The surface covered by the binder is a helical face of a putative anti-sigma regulatory factor, a serine/threonine protein kinase from Roseiflexus. Arginines and acidic residues lie among alanines, leucines and a valine, so the site offers both charged partners and nonpolar patches. The binder is a nanobody (VHH) of 122 residues. All structures and binding outcomes described here are computed, and none has been measured.

Target sequence: MHTFMPDTQHIHVASGYDVVLVRQHVRQMARESGFTLPLQARMTAVVSEIARMALDHHWNADFTFRRITHRGYNEIEVLCRSDCMRRDQESVAGLLHDVQALIGDGTLVVNQHIGQLTIRFHA

Starting nanobody sequence: QVQLQESGGGLVQAGGSLRLSCAASGNNYIIFRMGWYRQAPGKEREFVASIFLKGRTYYADSVKGRFTISRDNAKNTVYLQMNSLKPEDTAVYYCAVGAIKLTGYLPTLDYWGQGTQVTVSS

The predicted pose of the binder on its target:
Amino acid sequence: MHTFMPDTQHIHVASGYDVVLVRQHVRQMARESGFTLPLQARMTAVVSEIARMALDHHWNADFTFRRITHRGYNEIEVLCRSDCMRRDQESVAGLLHDVQALIGDGTLVVNQHIGQLTIRFHA
Amino acid sequence: QVQLQESGGGLVQAGGSLRLSCAASGNNYIIFRMGWYRQAPGKEREFVASIFLKGRTYYADSVKGRFTISRDNAKNTVYLQMNSLKPEDTAVYYCAVGAIKLTGYLPTLDYWGQGTQVTVSS
Repeated sequence: MHTFMPDTQHIHVASGYDVVLVRQHVRQMARESGFTLPLQARMTAVVSEIARMALDHHWNADFTFRRITHRGYNEIEVLCRSDCMRRDQESVAGLLHDVQALIGDGTLVVNQHIGQLTIRFHA
Repeated sequence: QVQLQESGGGLVQAGGSLRLSCAASGNNYIIFRMGWYRQAPGKEREFVASIFLKGRTYYADSVKGRFTISRDNAKNTVYLQMNSLKPEDTAVYYCAVGAIKLTGYLPTLDYWGQGTQVTVSS
């Protein structure tokens, strides 16, 4: 639609229902952004595992999803923010290692800051 | 689809031990995460422990040091060794797995067992 007005959605994760919402939302964004079916599945797995860790470890995390349209391709950005994530930095590093294996041949860019995890997927 | 078969629950005195097992079977899936959750009467289901394909483990604070999770990747079986059991560990324990289809056509699907009762008496 518009290259300068990315779609943005926000989900707070406090229950198993919220993990399902996160999973459904990222899958839908990937479908609408032209990602292949195999990559849609792998992206969904990555984001789902991050949301599950956030729930299991009581991060009370806020997830922000943004579609960024470039000339010729789409990018999906997932931002996970939590004050509690700081106390679990080793677990976060381990999670990043574990989820990188799920993406397969897809393009994944990960940035980690204290209390924040940003993941970008490229179509 | 993934099928789960749990075993090992029962009644035990405080300070005792139990070992839970859960075998997962299914065609054309990688089971990348296996774990245990529990639900006590009147409480929400809570995370206990999980283990990823390469062996990294995660534990709830309430069980760290007392419980040990392990998996046999060849058998797609996860184990939970529960030591130094306390009455507050009394709950139904559920096996849960995260899986991805090898062809990449299906997203991650969470599969849950039927649960096995663990009762820790004083």

Numbering runs sequentially along each chain and follows no antibody scheme. Target residues are always identified as such, and all others belong to the binder.

In the starting model, Phe32 of CDR1 lies against target Glu49 and Leu102, while Arg33 forms a salt bridge with target Glu49. Framework residues Tyr37 and Phe47 meet target Asp56. In CDR2, Phe52 rests on target Asp98 and Arg56 on target Gly94. In CDR3, Pro107 contacts target Arg27 and Thr44, and Asp110 pairs with target Arg23 and Arg52. Each round introduces substitutions into the parent sequence, meaning the best design so far, and is judged against it.

Round 1 introduces Y58E/G98L/L106P, and predicted affinity is higher. In CDR2, Tyr58 gives up its packing against target Met53 and Ser91 and its hydrogen bond to the backbone of target Leu95, and Glu58 instead hydrogen-bonds to target His57. In CDR3, Leu98 reaches target Glu49 where glycine had no lasting contact, while Pro106, like the leucine before it, only grazes the target. Phe32 also gains contact with target Asp98 and Val99. Leucine may fill empty space, but no single substitution can be credited. All three are carried forward.

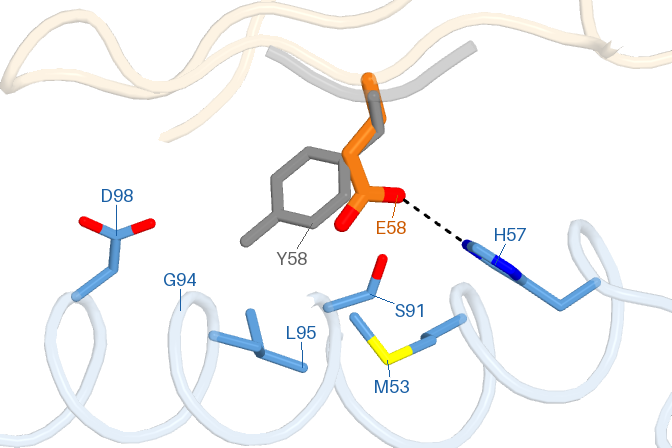
Y58E is shown with the old side chain in gray, the new one in orange, and target residues including Met53, His57 and Ser91 in blue. The close-ups each come from a single predicted structure, whose polar contacts are dashed; the text counts only contacts that most of the models share.

In round 2, L109E raises predicted affinity. Leu109 in CDR3 has no stable partner, whereas glutamate forms salt bridges with target Arg23 and Arg27, a natural match for this basic patch. The surrounding loop appears to settle as well: Leu98 meets target Ala45, Pro107 meets target Leu37, and the Thr108 backbone hydrogen-bonds to target Arg27. Glu109 joins the parent sequence.

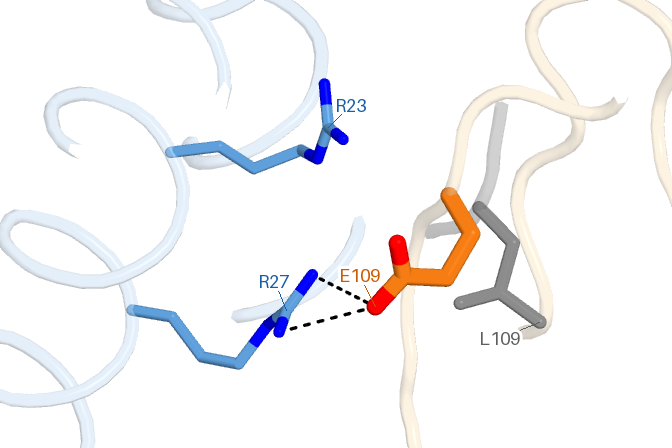
L109E is shown beside target Arg23 and Arg27.

Round 3 tests F32Y/P107I, which gives lower predicted affinity. Tyr32 still lies against target Glu49 and Leu102, but trades packing on target Asp98 and Val99 for a hydrogen bond to the backbone of that aspartate. Ile107 only brushes target Arg27 and Ala41, where proline rested against both and against target Leu37. The salt bridge from Glu109 to target Arg27 also disappears. This round alone cannot separate the two substitutions, and neither is kept.

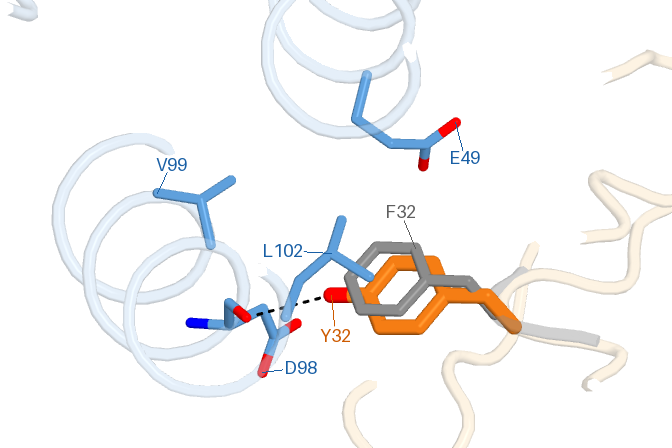
F32Y is shown with target Glu49, Asp98, Val99 and Leu102.

With F32Y/F52T/K54G in round 4, predicted affinity is much lower. Tyr32 lacks the contacts of phenylalanine with target Asp98 and Val99. Thr52 hydrogen-bonds to target Asp98 but does not cover it and target Leu95 as the ring did, and Gly54 removes a lysine that was hardly in contact. Reduced packing at two neighboring aromatic positions is a plausible cause, although Glu109 also loses its bridge to target Arg23. The parent sequence stands.

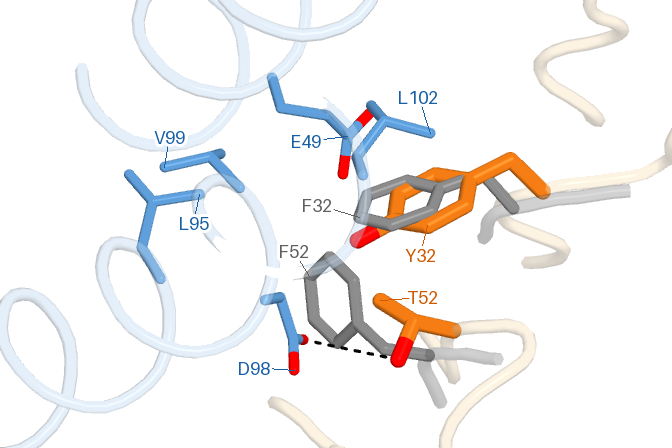
F32Y and F52T are shown among target Glu49, Leu95, Asp98, Val99 and Leu102.

The single substitution E58Q in round 5 lowers predicted affinity. Glutamine preserves the hydrogen bond to target His57 and adds contact with target Met53, so the local contacts do not explain the decline. Elsewhere, Phe32 and Phe52 shift from target Asp98 to other partners, and Ile100 leaves target Leu102. The negative charge may help position the binder, and Glu58 is retained.

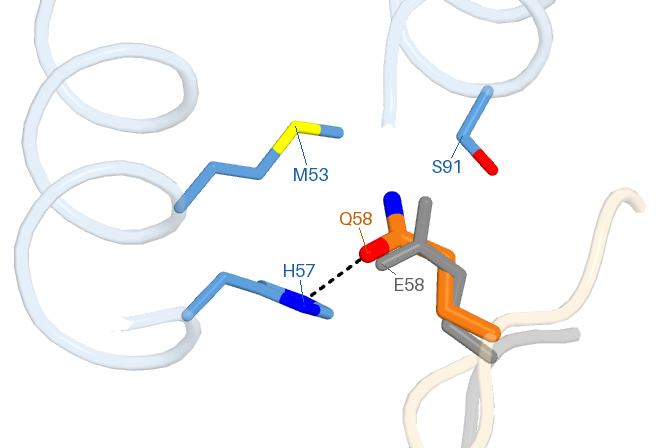
E58Q is shown near target Met53, His57 and Ser91.

Round 6 combines F32Y/T108V and yields much lower predicted affinity. Tyr32 makes the same exchange of packing for a hydrogen bond as in round 3. In CDR3, Thr108 hydrogen-bonds to target Arg27 and to the backbone of target Ala41; valine makes neither bond and sits against target Arg23, Ala41, Thr44 and Ala45. Phe52 loses target Leu95, and Glu109 its bridge to target Arg23. Either substitution could contribute, and the pair is discarded.

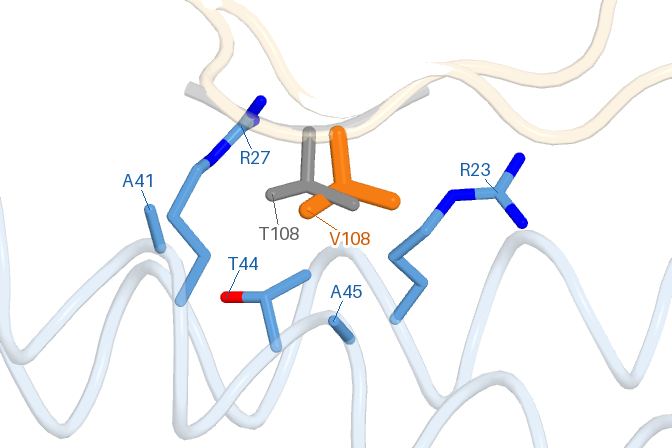
T108V is shown with target Arg23, Arg27, Ala41, Thr44 and Ala45.

For F32L/R33T/G104L in round 7, predicted affinity is far lower. The variant cannot be placed reliably on the target, so its contacts are unknown. It lacks both the Phe32 ring and the Arg33 charge that engage target Glu49 in the parent sequence, and it adds bulk where Gly104 skims target Leu37. Disruption of CDR1 is a reasonable but unproven explanation, and nothing is carried forward.

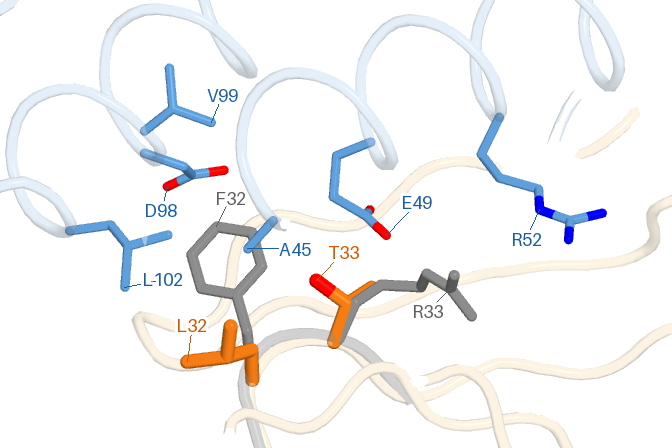
F32L and R33T are superimposed on the parent pose near target Glu49, Arg52, Asp98 and Leu102.

Round 8 makes F52H/R56N/E109F, and predicted affinity falls steeply. His52 preserves the packing on target Leu95 and Asp98 and adds a hydrogen bond to target Glu49. Asn56 still touches target Gly94, but lacks the hydrogen bond to its backbone and the salt bridge to target Asp98 that arginine makes. Phe109 finds no steady partner in place of target Arg23 and Arg27. The loss of charge pairing in two loops probably outweighs the gains, which include a bridge from Glu58 to target Arg52. The variant is set aside.

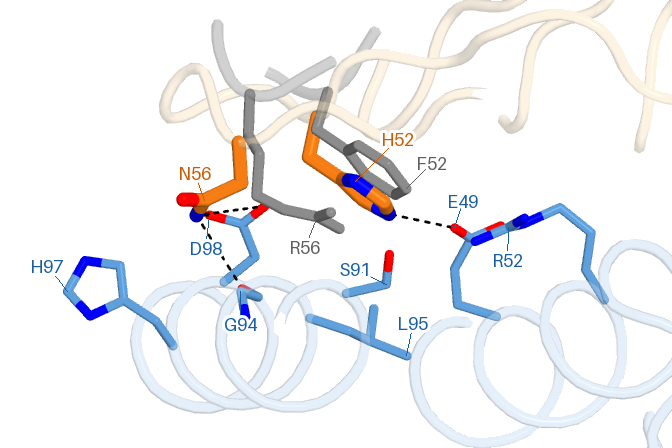
R56N and F52H are shown with target Glu49, Gly94, Leu95 and Asp98.

In round 9, F32Y/F52T leaves predicted affinity much lower than that of the parent sequence. Both new side chains hydrogen-bond to target Asp98, Tyr32 to its backbone, but their positions no longer pack against target Leu95, Asp98 and Val99. The lysine substitution of round 4 is therefore not needed for a large decline. Hydroxyl groups, which must shed water to enter an interface, seem a poor replacement for nonpolar contact here, and both phenylalanines stay.

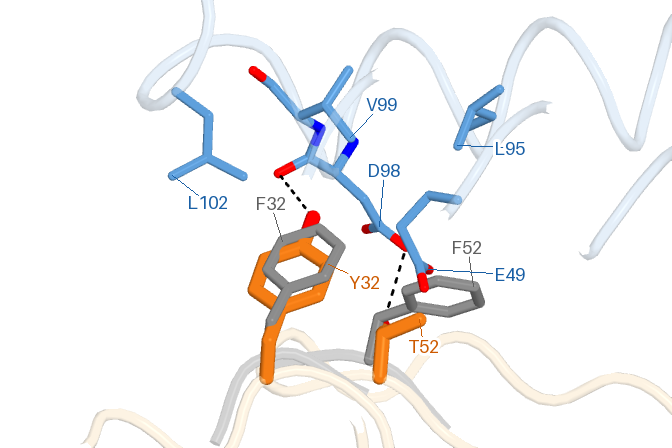
F32Y and F52T are shown against target Glu49, Leu95, Asp98, Val99 and Leu102.

Round 10 introduces F32Y/E58Y/P107R, with far lower predicted affinity. Tyr32 retains only target Leu102. Tyr58 recovers its starting contacts at the expense of the hydrogen bond to target His57. Arg107 scarcely reaches target Ala41, losing the packing of proline and bringing a positive charge to a position that lay against target Arg27. Any of the three could be costly, and none is adopted.

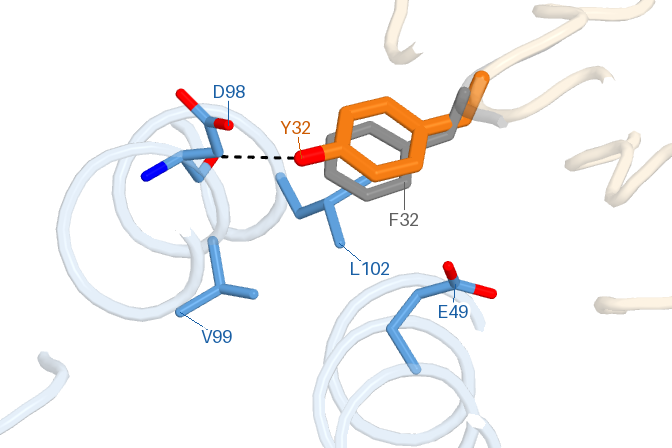
F32Y is shown beside target Glu49, Asp98, Val99 and Leu102.

After R33F/F52A in round 11, predicted affinity is much lower. No dependable binding geometry emerges. Judging from the parent sequence, Phe33 cannot replace the salt bridge to target Glu49, and Ala52 is probably too short to cover target Leu95 and Asp98. As in round 7, the cost of losing Arg33 is not isolated. The parent sequence is unchanged.

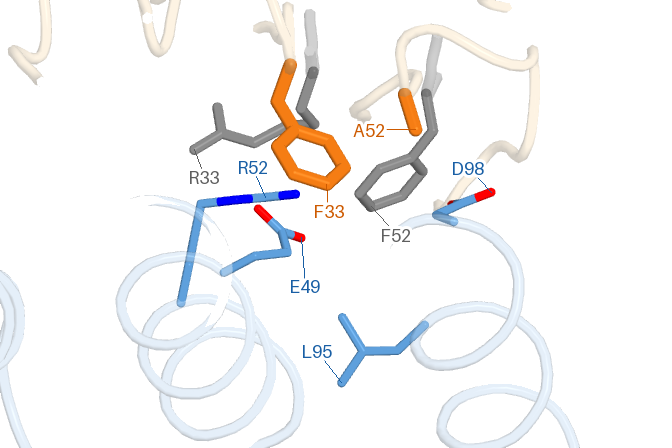
R33F and F52A are shown with target Glu49, Arg52, Leu95 and Asp98.

Round 12 pairs P107I/T108V, and predicted affinity is higher. Ile107 makes only glancing contact with target Arg27, but the adjacent Pro106 takes over the packing on target Leu37 and forms a backbone hydrogen bond to target Arg27. Val108 gives up the hydrogen bonds of threonine and lies against target Ala41, Thr44 and Ala45, whose methyl groups plausibly suit a small nonpolar side chain. Glu109 loses its bridge to target Arg27, which is evidently dispensable in this setting. Both substitutions enter the parent sequence. Each accompanied F32Y in an earlier decline, which points to Tyr32 as the liability in rounds 3 and 6, although the two CDR3 substitutions may also depend on each other.

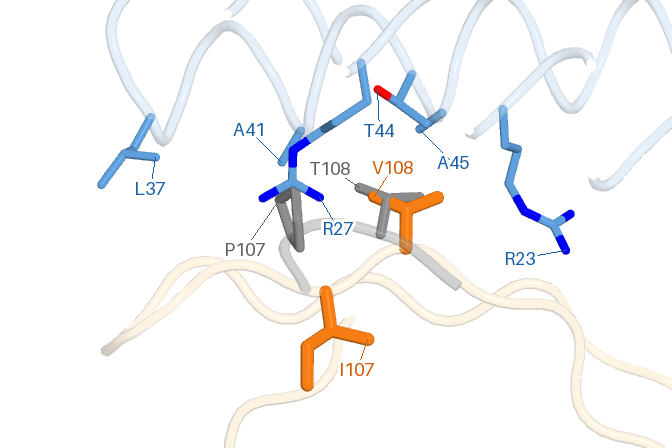
T108V and P107I are shown with target Arg27, Leu37, Ala41, Thr44 and Ala45.

D110G alone, in round 13, makes predicted affinity far lower. Asp110 bridges target Arg23 and Arg52, and without it the binder has no well-defined placement. Those salt bridges appear to be worth much more than any repulsion from nearby target Glu49, though glycine may also loosen CDR3. The aspartate is kept.

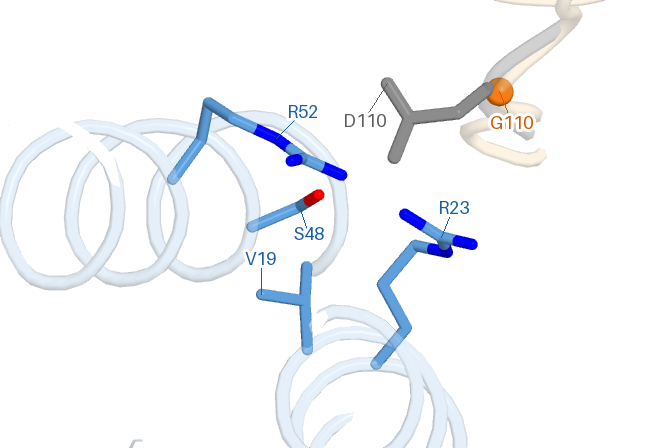
D110G is overlaid on the parent pose beside target Val19, Arg23, Ser48 and Arg52.

Round 14 tests I100T/L102F in CDR3, and predicted affinity drops sharply. Ile100 sits against target Ala45 and Leu102, whereas the smaller, more polar threonine just grazes target Ala41. The binder's own Leu102 rests on target Arg42, a contact that phenylalanine does not maintain. Farther away, Phe32 leaves target Glu49 and Glu58 switches from target His57 to target Ser91, suggesting that the loss of aliphatic packing shifts the wider interface. Neither substitution is retained.

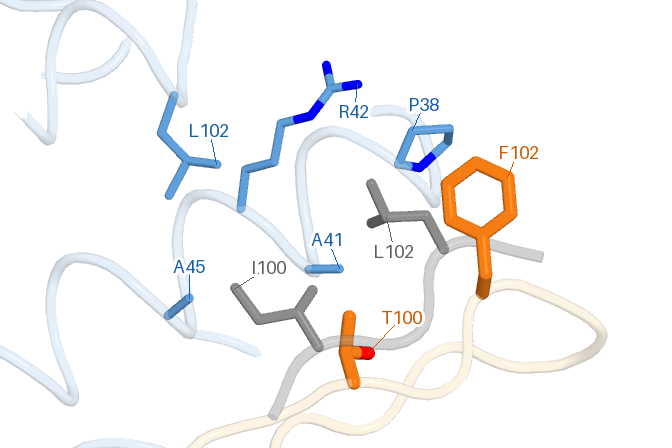
I100T and L102F are shown with target Pro38, Ala41, Arg42, Ala45 and Leu102.

In round 15, F32I/L98M/D110S gives much lower predicted affinity. The modelled complex is too uncertain for contacts to be assigned. Serine removes the charge that pairs with target Arg23 and Arg52, which may be sufficient given round 13. Loss of the Phe32 ring, or of the fit of Leu98 against target Ala45 and Glu49, could add to the effect. The variant is dropped.

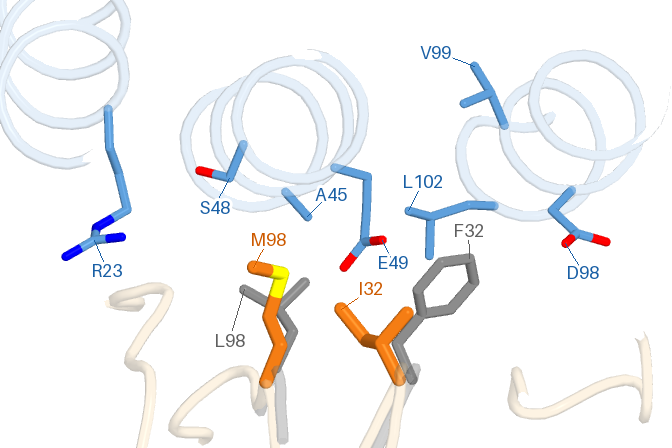
L98M and F32I are shown near target Ala45, Glu49, Asp98, Val99 and Leu102.

With V108F in round 16, predicted affinity is far lower. The ring contacts target Ala45 and Leu102 but abandons target Ala41 and Thr44. Although Tyr105 gains contacts around target Pro38, Phe32 and Arg33 no longer pack against target Glu49, and Ile100 loses target Ala45. The space that accepts threonine or valine seems too small for an aromatic group, and Val108 remains.

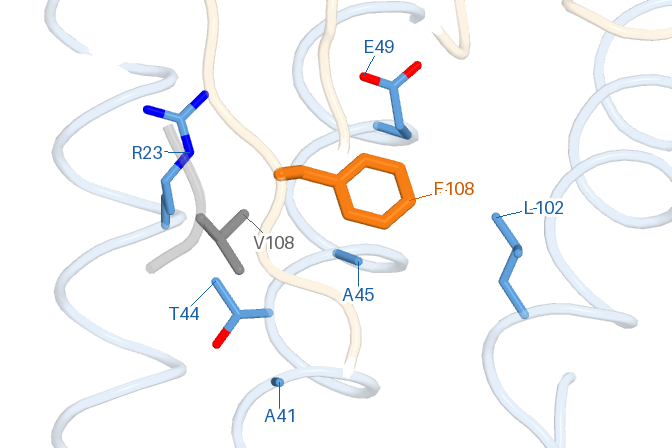
V108F is shown among target Ala41, Thr44, Ala45, Glu49 and Leu102.

Round 17 introduces L102Y/P106M/D110N, which greatly lowers predicted affinity. No trustworthy arrangement of the complex is obtained. Asparagine has roughly the shape of Asp110 without its charge, so the result is consistent with a need for the salt bridges. However, the contacts of binder Leu102 with target Arg42 and of Pro106 with target Leu37 and Ala41 are also at stake. The parent sequence is kept.

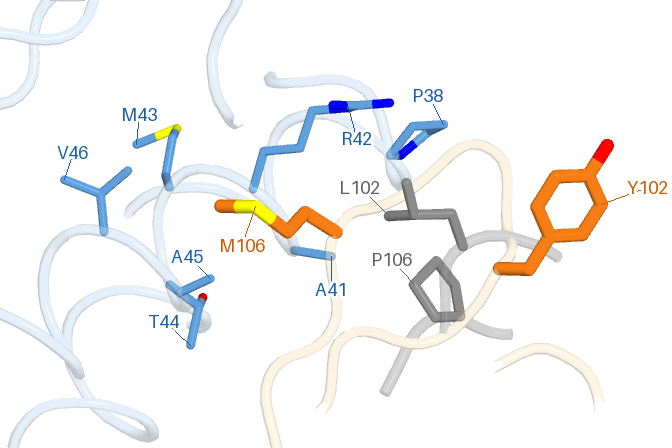
P106M and L102Y are placed on the parent pose near target Pro38, Ala41, Arg42 and Ala45.

In round 18, L102V results in lower predicted affinity. The binder's leucine lies against target Arg42, whereas valine, one carbon shorter, only skims target Pro38, Ala41 and Arg42. Pro106 also loses its hydrogen bond to target Arg27, and Arg33 its packing against target Arg52. Since the larger phenylalanine of round 14 misses target Arg42 as well, shape probably matters along with reach. Leucine is retained.

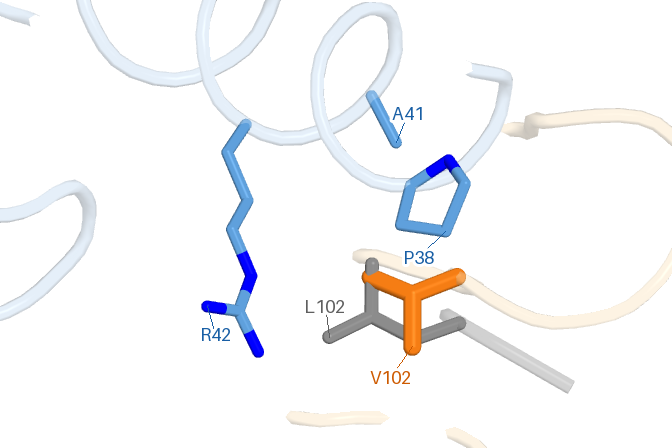
L102V is shown beside target Pro38, Ala41 and Arg42.

The best design overall is that of round 12, carrying Y58E/G98L/L106P/P107I/T108V/L109E. Its predicted affinity is much higher than that of the starting nanobody, and its interface is modelled with confidence.

Final nanobody sequence: QVQLQESGGGLVQAGGSLRLSCAASGNNYIIFRMGWYRQAPGKEREFVASIFLKGRTEYADSVKGRFTISRDNAKNTVYLQMNSLKPEDTAVYYCAVLAIKLTGYPIVEDYWGQGTQVTVSS

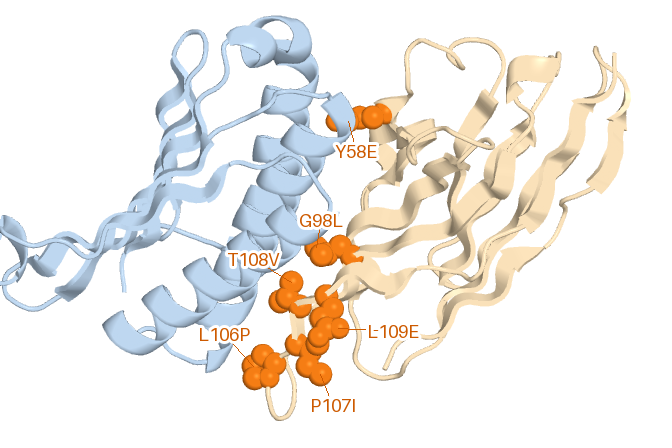
The whole final complex is shown with the target in pale blue, the binder in pale orange, and the side chains that differ from the start as orange spheres.

The predictions favor a binder that brings acidic side chains to the target's arginines. The clearest case is Asp110, paired with target Arg23 and Arg52, since every variant lacking it has far lower predicted affinity. Glutamate is also preferred to leucine at position 109, although its salt bridges are not a steady feature of the final model, and to glutamine at position 58, beside target His57. In the other direction, Arg33 and Arg56 pair with target Glu49 and Asp98, though neither is tested alone. Tyr37 and Phe47, against target Asp56, are never varied.

Between these charges, the predictions favor nonpolar side chains of closely matched size. These are phenylalanine at positions 32 and 52, over target Leu95, Asp98, Val99 and Leu102; Leu98 and Ile100 around target Ala45; and binder Leu102 against target Arg42. Val108, introduced with Ile107, suits the patch at target Ala41, Thr44 and Ala45, with Pro106 covering target Leu37. The changes to avoid, on the same computed evidence, are removing the charge at 110, placing an aromatic ring at 108 and shortening the leucine at 102. Combined substitutions also argue against tyrosine at 32 and against small or polar replacements at 52 and 100, even where they offer a new hydrogen bond.